Side-chain replacements in a minibinder against a Planctomycetota arrestin-like domain

The binder covered a surface of strands, loops and a short helical stretch on an arrestin-like N-terminal domain-containing protein from Planctomycetota. This surface combined exposed hydrophobic side chains with a pair of arginines and an acidic patch. All structures were computed, and each effect reported here rests on a prediction about the interface rather than a measurement.

Target sequence: MIQIKIENEASVFTPGDQINGVVHWSDLTGDSLEVRLIWFTIGKGDRDFELVATHRVVSYGPSGSERFQFEAPRRPQSFSGKLISLQWAIEAIVFPDQDAARVDLVISNSGQEINIAESSE

Starting binder, 92 residues: SKKEEALKEINAHLNFAKQQILEDGLIFDEGLRDKLVDDIAKSKTEAEARKAIIEFVEGMKEINKEKMEAHSIALFLGIKRTLLKFAKIIFN

The two are predicted to dock like this:
């Protein structure tokens, strides 16, 4: 079991904000656990993905918890559209099994989700 | 049509791109935008649409070359990546 908890249950951030959280895990049999800050595109067309930052768990064992901190990047901003969306996430992955947990985030200059489809015209 | 639907969302993304460019203190050239939209509308292949998008992004970078910083470069890369997906959507 892997569970990610973001401080204050925050899900929306502005560039430069600290993304603070805790990863909790139990009954893992892998060799290592990483917490990653990623973004990816959803929708039609080629899929883009970037691993922006990694926190490798220092006190890894079958069960435990560990705090992590990332800085919200300036680019790219999150957006949602009918054809293409861009989403940020924190992902915790155990290796080599690749069991994972994910928490979705919004990172934008306004601190609000940007809905491309509603801003046309 | 697929092109008509894509062009609506392309225009929405161009509005978003304009906002980001202006927030960085850069220039958004409406002539380059108008040319891009027209070129995509007239395009008959994915390659033509991709060429139009690349020319748009490079034109915007050239206009702003004296003010470009690392975060500006990342901005234009993101704009290009997003727009290029529409070339694939229209023709695939």
């Amino acid at each position: 079991m892997i569970q990610i908890k973001i401080e204050n249950e925050a899900s929306v951030f502005t560039p430069g904000d600290q993304i603070n959280g805790v990863v909790h895990w139990s009954d893992l049999t892998g060799d290592s656990l990483e917490v990653r800050l990623i973004w990816f595109t959803i929708g039609k067309g080629d899929r883009d993905f970037e691993l922006v930052a990694t926190h490798r768990v220092v006190s890894y064992g079958p069960s435990g918890s560990e705090r992590f901190q990332f800085e919200a990047p300036r680019r790219p901003q999150s957006f949602s559209g009918k054809l293409i969306s861009l989403q940020w996430a924190i992902e915790a992955i155990v290796f080599p099994d690749q069991d994972a947990a994910r928490v979705d985030l919004v990172i934008s200059n306004s601190g609000q989700e940007i809905n491309i489809a509603e801003s046309s015209e | 049509s697929k092109k008509e639907e894509a062009l609506k969302e392309i225009n929405a993304h161009l509005n978003f791109a304009k906002q980001q460019i202006l927030e960085d203190g850069l220039i958004f050239d409406e002539g380059l935008r108008d040319k891009l939209v027209d070129d995509i509308a007239k395009s008959k292949t994915e390659a033509e649409a991709r060429k139009a998008i690349i020319e748009f992004v490079e034109g915007m970078k050239e206009i702003n070359k004296e003010k470009m910083e690392a975060h500006s470069i990342a901005l234009f890369l993101g704009i290009k990546r997003t727009l290029l997906k529409f070339a694939k959507i229209i023709f695939n």

The starting binder used its first and fourth helices. The first ran from the target's Gly81–Ile84 loop, past Phe79, Ile114 and Ile116, to Arg74 and Arg75. The fourth also met these arginines and extended to the target's Asp46, Asp48, Leu83 and Ile84. All replacements were made in the binder, each candidate starting from the best design so far.

1. With H13Q, F16D and H71D in place, the binder was predicted to fall far short of the starting design. No reliable pose emerged. Binder His13 and Phe16 had both rested on target Phe79 and Ile116, and His71 had hydrogen-bonded to target Arg74. Putting a carboxylate in place of Phe16 on a hydrophobic patch was a plausible cause, although the replacements were not separated.

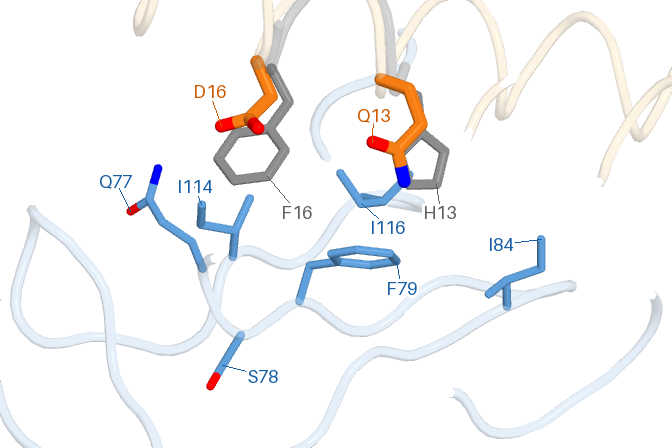
F16D and H13Q near target Phe79, Ile114 and Ile116, with old side chains in gray, new ones in orange and target residues in blue. Only one of the repeated predictions is pictured each time, with dashes for its possible hydrogen bonds; the discussion ignores those that don't recur across predictions.

2. E5N and A12L had essentially no effect on predicted binding and were not retained. Binder Glu5 had only grazed target Leu83, and Asn5 made no lasting contact. Leu12 kept the alanine's contact with target Ile116 and exchanged Ser120 for Ala117. Binder Glu9 lost some of its hydrogen bonds to the target backbone, which may have offset any benefit from the larger hydrophobic group.

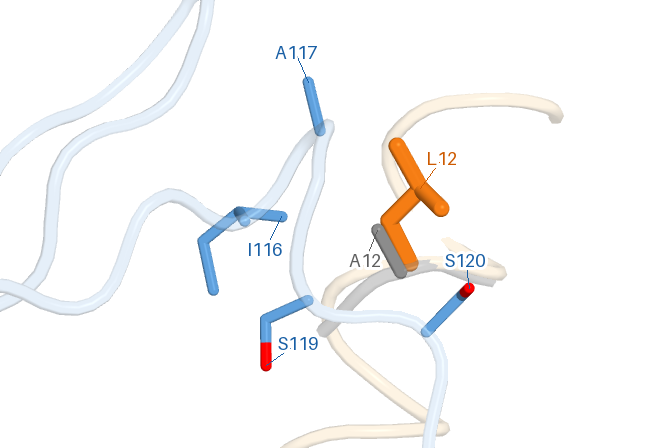
A12L beside target Ile116, Ala117, Ser119 and Ser120.

3. When D24E, L75R and K85V were put into the binder, predicted affinity fell sharply, and the complex could not be modelled with confidence. Binder Asp24 had formed salt bridges with target Arg74 and Arg75, and Leu75 had lain against the latter, where another arginine could be repelled. Valine could not reproduce the bonds from binder Lys85 to target Asp48 and the Asp46 backbone. Any of these changes could have contributed.

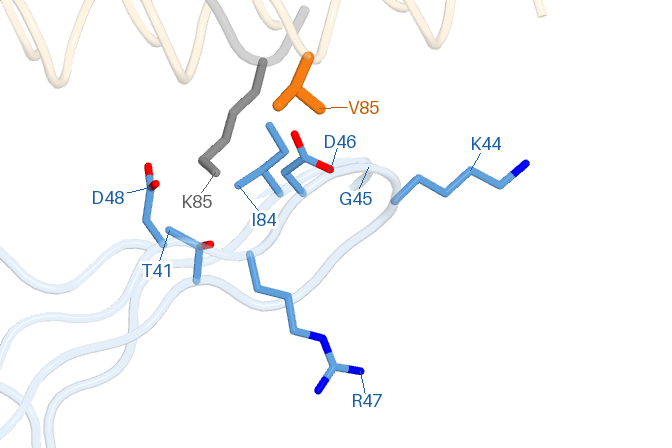
K85V near target Thr41, Asp46, Asp48 and Ile84.

4. For F86Y, the computed verdict was a clear improvement, and this candidate became the best design so far. Binder Tyr86 lay against target Leu83 and Ile84, just as the phenylalanine had. The ring remained suited to these aliphatic side chains, but no new hydrogen bond appeared, so the contacts did not explain the gain.

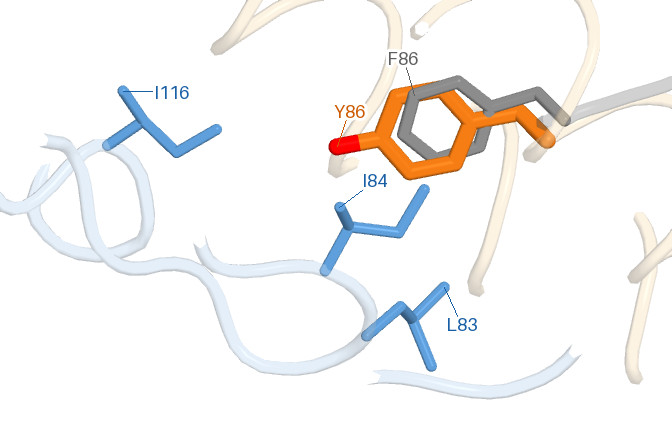
F86Y beside target Leu83, Ile84 and Ile116.

5. Carrying A12Y, L75D and I89M, the binder heavily underperformed the best design so far in the prediction. No dependable pose was found. Binder Ala12 had touched target Ile116, Leu75 had met Arg75, and Ile89 had lain against Lys44 and Ile84. Tyrosine may have crowded the first site, while aspartate removed nonpolar surface from the second, but neither explanation was tested alone.

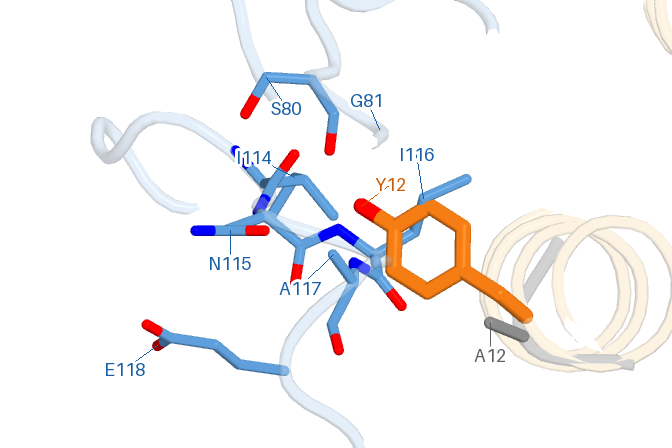
A12Y laid onto the earlier design's pose, near target Ile114, Ile116 and Ala117.

6. Q19R left predicted binding about the same and was not kept. Binder Gln19 had no persistent partner, and the longer arginine only brushed target Ile114. The neighbouring binder Gln20 also settled against target Gln77. These peripheral contacts apparently added little.

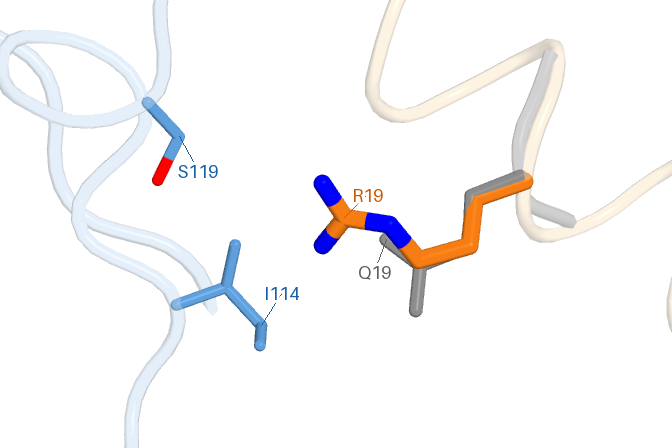
Q19R near target Ile114 and Ser119.

7. When E9W and T82M were introduced, predicted affinity fell plainly. Binder Glu9 had hydrogen-bonded to the backbone of target Lys82, Leu83 and Ile84, a loop that appeared well suited to holding a carboxylate. Tryptophan kept nonpolar contact in the area but made none of those bonds, the likeliest source of the loss. Binder Met82 touched target Thr41 and Phe79 instead of Ile84, and binder Arg81 lost contact with target Asp48.

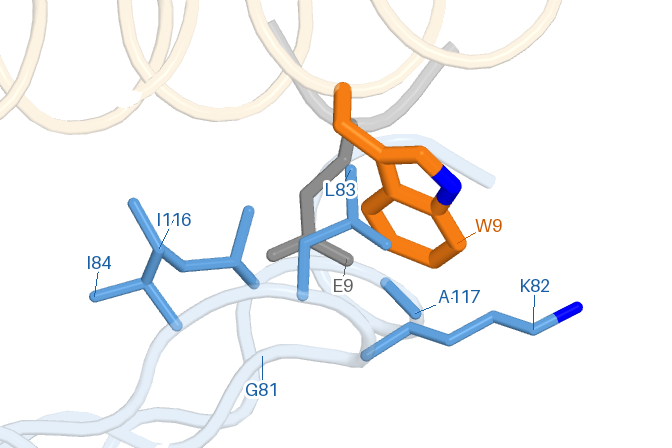
E9W at the target's Gly81–Ile84 loop, with Ile116 and Ala117.

8. The computed verdict on E23F, Y86Q and K88R was severe impairment. The binder had no convincing pose. The replacements removed the hydrogen bond from binder Glu23 to target Asn109 and the aromatic ring over target Leu83 and Ile84. Arg88 preserved the charge that had paired with target Asp46, making it the most conservative change, though its share was unknown.

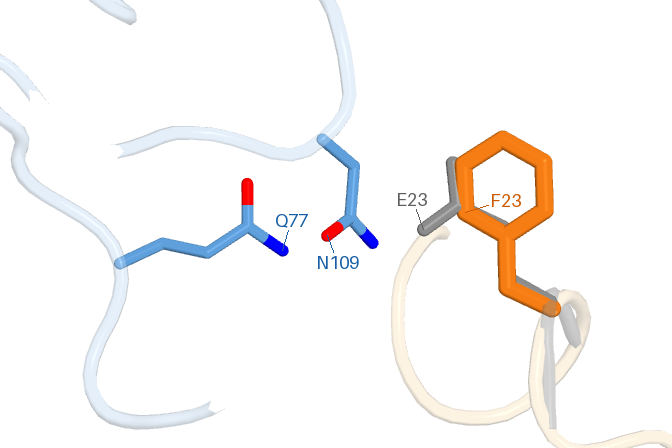
E23F laid onto the earlier design's pose, near target Gln77 and Asn109.

9. With A6V and H71D, the binder was predicted to clearly outperform the best design so far, and both were carried forward. Binder Val6 rested on target Leu83, which alanine had scarcely reached, while binder Glu5 lost its contact there. His71 had touched only target Arg74, whereas Asp71 formed salt bridges with both Arg74 and Arg75 and a backbone hydrogen bond to Arg75. Either replacement could have helped. The result also suggested that the failure of candidate 1 arose at position 13 or 16.

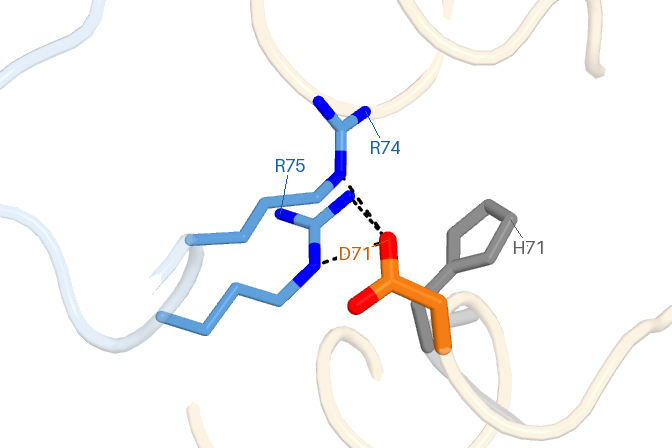
H71D beside target Arg74 and Arg75.

10. R81K made no appreciable difference to predicted binding, and the arginine stayed. Binder Arg81 had lain against target Trp39 and formed a salt bridge with Asp48, whereas lysine made only glancing contact with Asp48. That these interactions could be lost without penalty suggested that they contributed little in this design.

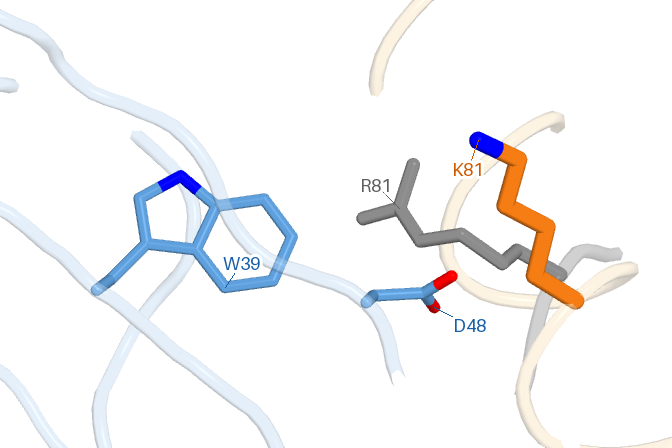
R81K near target Trp39 and Asp48.

11. When A12E, Q19R and D71Y went into the binder, predicted affinity rose greatly, giving a new best design so far. Binder Glu12 touched target Ala117 as well as Ile116, and Arg19 hydrogen-bonded to the target's Ser119 backbone. Tyr71 gave up the aspartate's salt bridges but stayed against target Arg74 and Arg75, where an aromatic face can complement flat, cationic groups. Target Arg75 also gained contact with binder Gln20 and a salt bridge from Glu23. The gain came despite binder Lys85 losing its salt bridge to target Asp48 and binder Lys2 approaching the like-charged target Lys44. No single replacement could be credited.

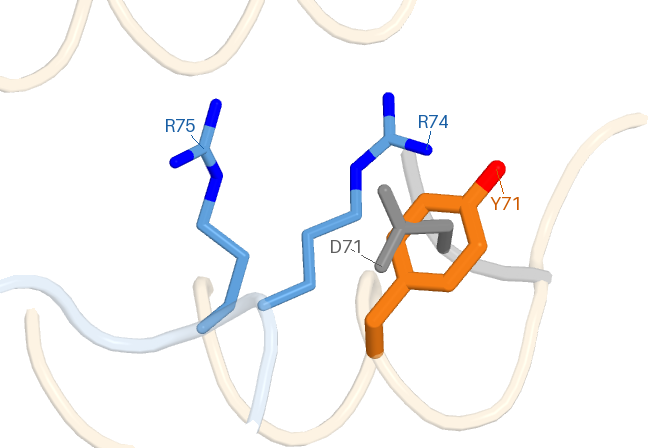
D71Y beside target Arg74 and Arg75.

12. For Q20L, the predicted outcome was a large impairment. Binder Gln20 had lain against target Arg75, but leucine only skimmed Arg75, Gln77 and Asn109. Target Arg75 also lost its salt bridge with binder Glu23 and its contact with Tyr71. Salt bridges gained from binder Lys85 and Lys88 to the acidic patch did not compensate. Glutamine therefore seemed to support the whole arrangement around this arginine.

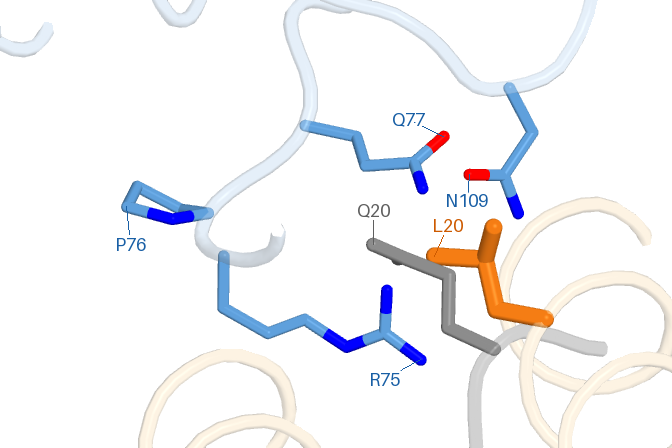
Q20L near target Arg75, Gln77 and Asn109.

13. With E12R, N15E and K88R in place, the modelled binder fell well below the best design so far. Binder Arg12 left target Ile116 and Ala117 for Ser120 and a salt bridge with Glu121, and binder Glu9 also lost contact with Ile116. Position 15 had no stable partner before or after. Binder Arg88 stayed against target Lys44 and Gly45 and added a salt bridge to Asp46. Reduced coverage of target Ile116 may have outweighed the new charge pairs.

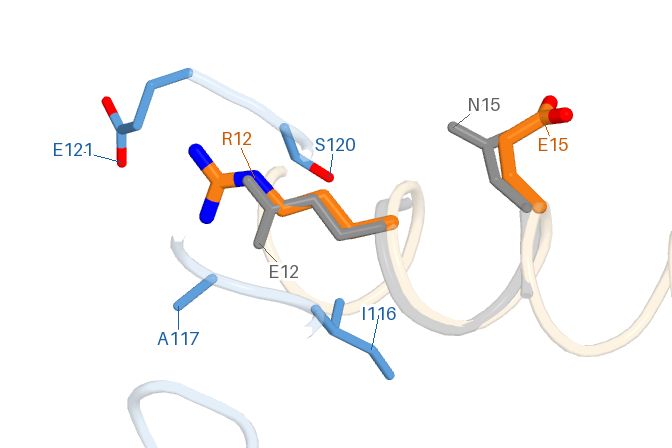
E12R and N15E near target Ile116, Ala117, Ser120 and Glu121.

14. Q20N, Y71F and T82V plainly weakened predicted binding. Binder Asn20 kept contact with target Arg75 and added hydrogen bonds to it, and Phe71 still met both target arginines. Binder Val82 retained target Phe79 but lost the threonine's contact with Ile84, while binder Lys88 parted from target Lys44. Both hydroxyl groups had been removed together, and the contacts identified no single cause.

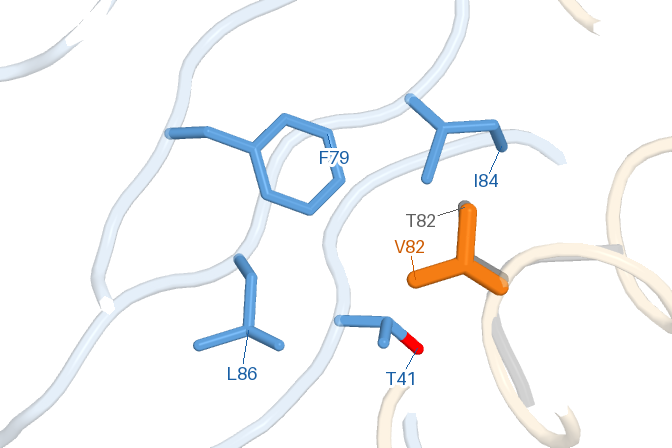
T82V among target Thr41, Phe79, Ile84 and Leu86.

15. When Q20Y, D24Y and L75D were put into the binder, predicted affinity dropped steeply. Binder Tyr20 left target Arg75 and only grazed Gln77 and Asn109. Tyr24 touched target Arg74 and hydrogen-bonded to Asn109, but forfeited the aspartate's salt bridges. Binder Asp75 paired with target Arg74 instead of resting on Arg75, and the salt bridge from binder Glu23 disappeared. The loss of so many partners for target Arg75 was the probable cause.

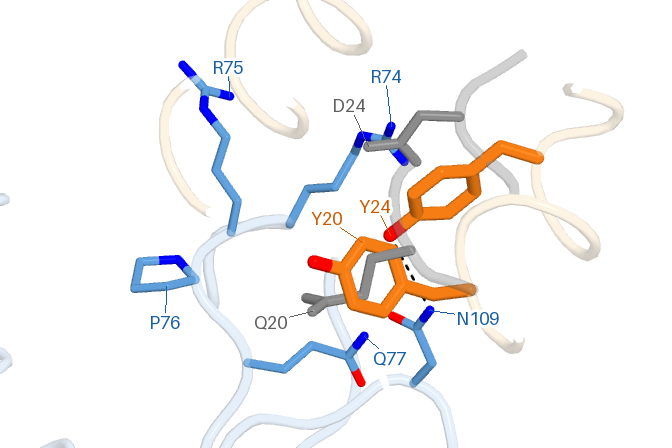
D24Y and Q20Y near target Arg74, Arg75, Gln77 and Asn109.

16. The computed verdict for E9S and L77M was a major impairment. Binder Ser9 touched only target Leu83 and made none of the glutamate's backbone hydrogen bonds. Met77 did not maintain the leucine's contacts with target Trp39 and Glu50. Binder Val6 and Glu12 also lost their hydrophobic partners. Together with candidate 7, this suggested that position 9 needed glutamate's reach and hydrogen-bond acceptors, although both candidates carried a second replacement.

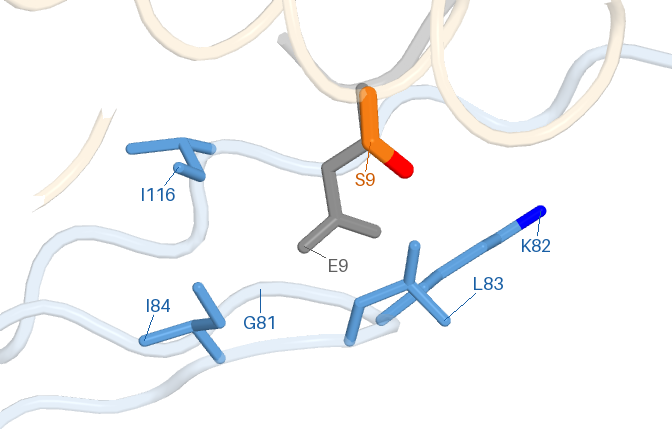
E9S at the target's Gly81–Ile84 loop, with Ile116.

17. With E12A, the binder roughly matched the best design so far in the prediction, and the glutamate was kept. Binder Ala12 touched target Ser120 instead of Ile116 and Ala117. Glu12 thus appeared dispensable, pointing to Tyr71, Arg19 or both as the source of the gain in candidate 11. It also showed that losing these contacts at position 12 could not alone explain candidate 13.

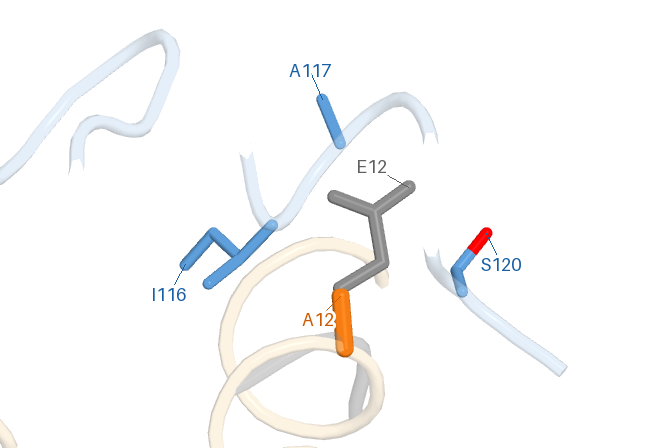
E12A near target Ile116, Ala117 and Ser120.

18. E9R, E12N and R19N greatly weakened predicted binding. The model gave no trustworthy pose. Binder Glu12 had touched target Ile116 and Ala117, and Arg19 had bonded to the Ser119 backbone. The strongest suspect was the charge reversal at position 9, since arginine could not accept hydrogen bonds from the target's Lys82–Ile84 backbone as glutamate presumably had.

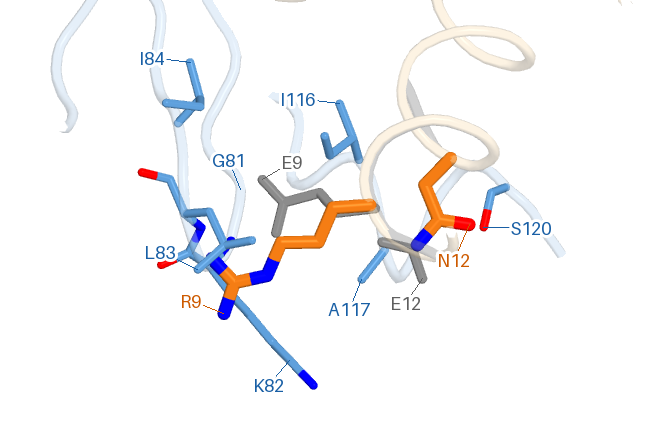
E9R and E12N laid onto the earlier design's pose, near the target's Gly81–Ile84 loop, Ile116 and Ala117.

19. When Y71F was introduced alone, predicted affinity fell sharply. Binder Phe71 kept contact with target Arg74 but not Arg75, which also lost binder Gln20 and Glu23. Binder Leu77 left target Trp39, and new salt bridges at the acidic patch again failed to compensate. The tyrosine hydroxyl may have helped position target Arg75, although no hydrogen bond from it had been seen. The milder loss in candidate 14, where Phe71 met both arginines, suggested that this effect depended on the accompanying residues.

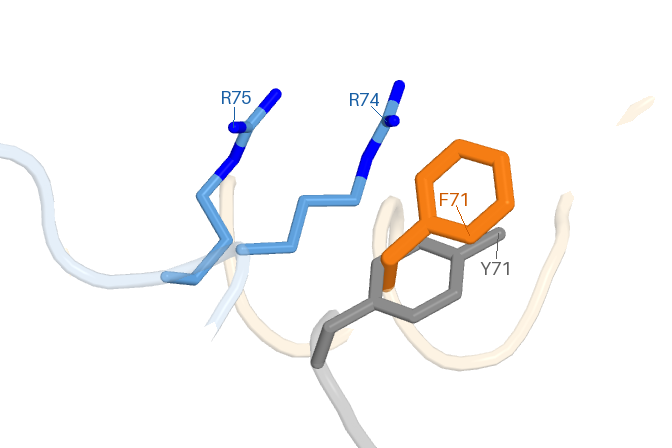
Y71F beside target Arg74 and Arg75.

Candidate 11 was the best design overall. It differed from the start by A6V, A12E, Q19R, H71Y and F86Y, had a confidently modelled interface, and was predicted to bind far better.

Final binder: SKKEEVLKEINEHLNFAKRQILEDGLIFDEGLRDKLVDDIAKSKTEAEARKAIIEFVEGMKEINKEKMEAYSIALFLGIKRTLLKYAKIIFN

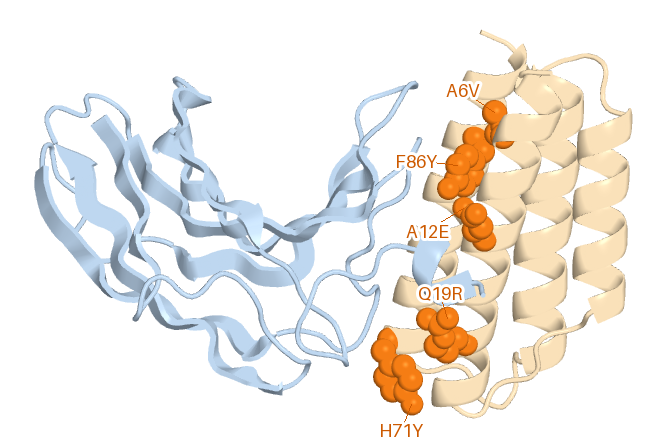
The final complex, with the target in pale blue, the binder in pale orange and side chains that differ from the start as orange spheres.

The predictions favored a binder that surrounded target Arg74 and Arg75 with tyrosine at position 71, glutamine at 20, acidic residues at 23 and 24, and leucine at 75. Single replacements gave the firmest evidence here, arguing against phenylalanine at 71 and leucine at 20.

At the target's Gly81–Ile84 loop, the predictions favored glutamate at binder position 9 for backbone hydrogen bonding, and tyrosine over phenylalanine at 86. Valine at 6 on target Leu83, and His13 and Phe16 over target Phe79, also belonged to the preferred design, though they were tested only in combinations. Binder positions 12 and 81 tolerated some variation.

The changes to avoid, on these predictions, were removing the carboxylate at binder position 9, placing charge at 16 against the hydrophobic patch, and giving up contacts around target Arg75 in exchange for salt bridges to Asp46 or Asp48.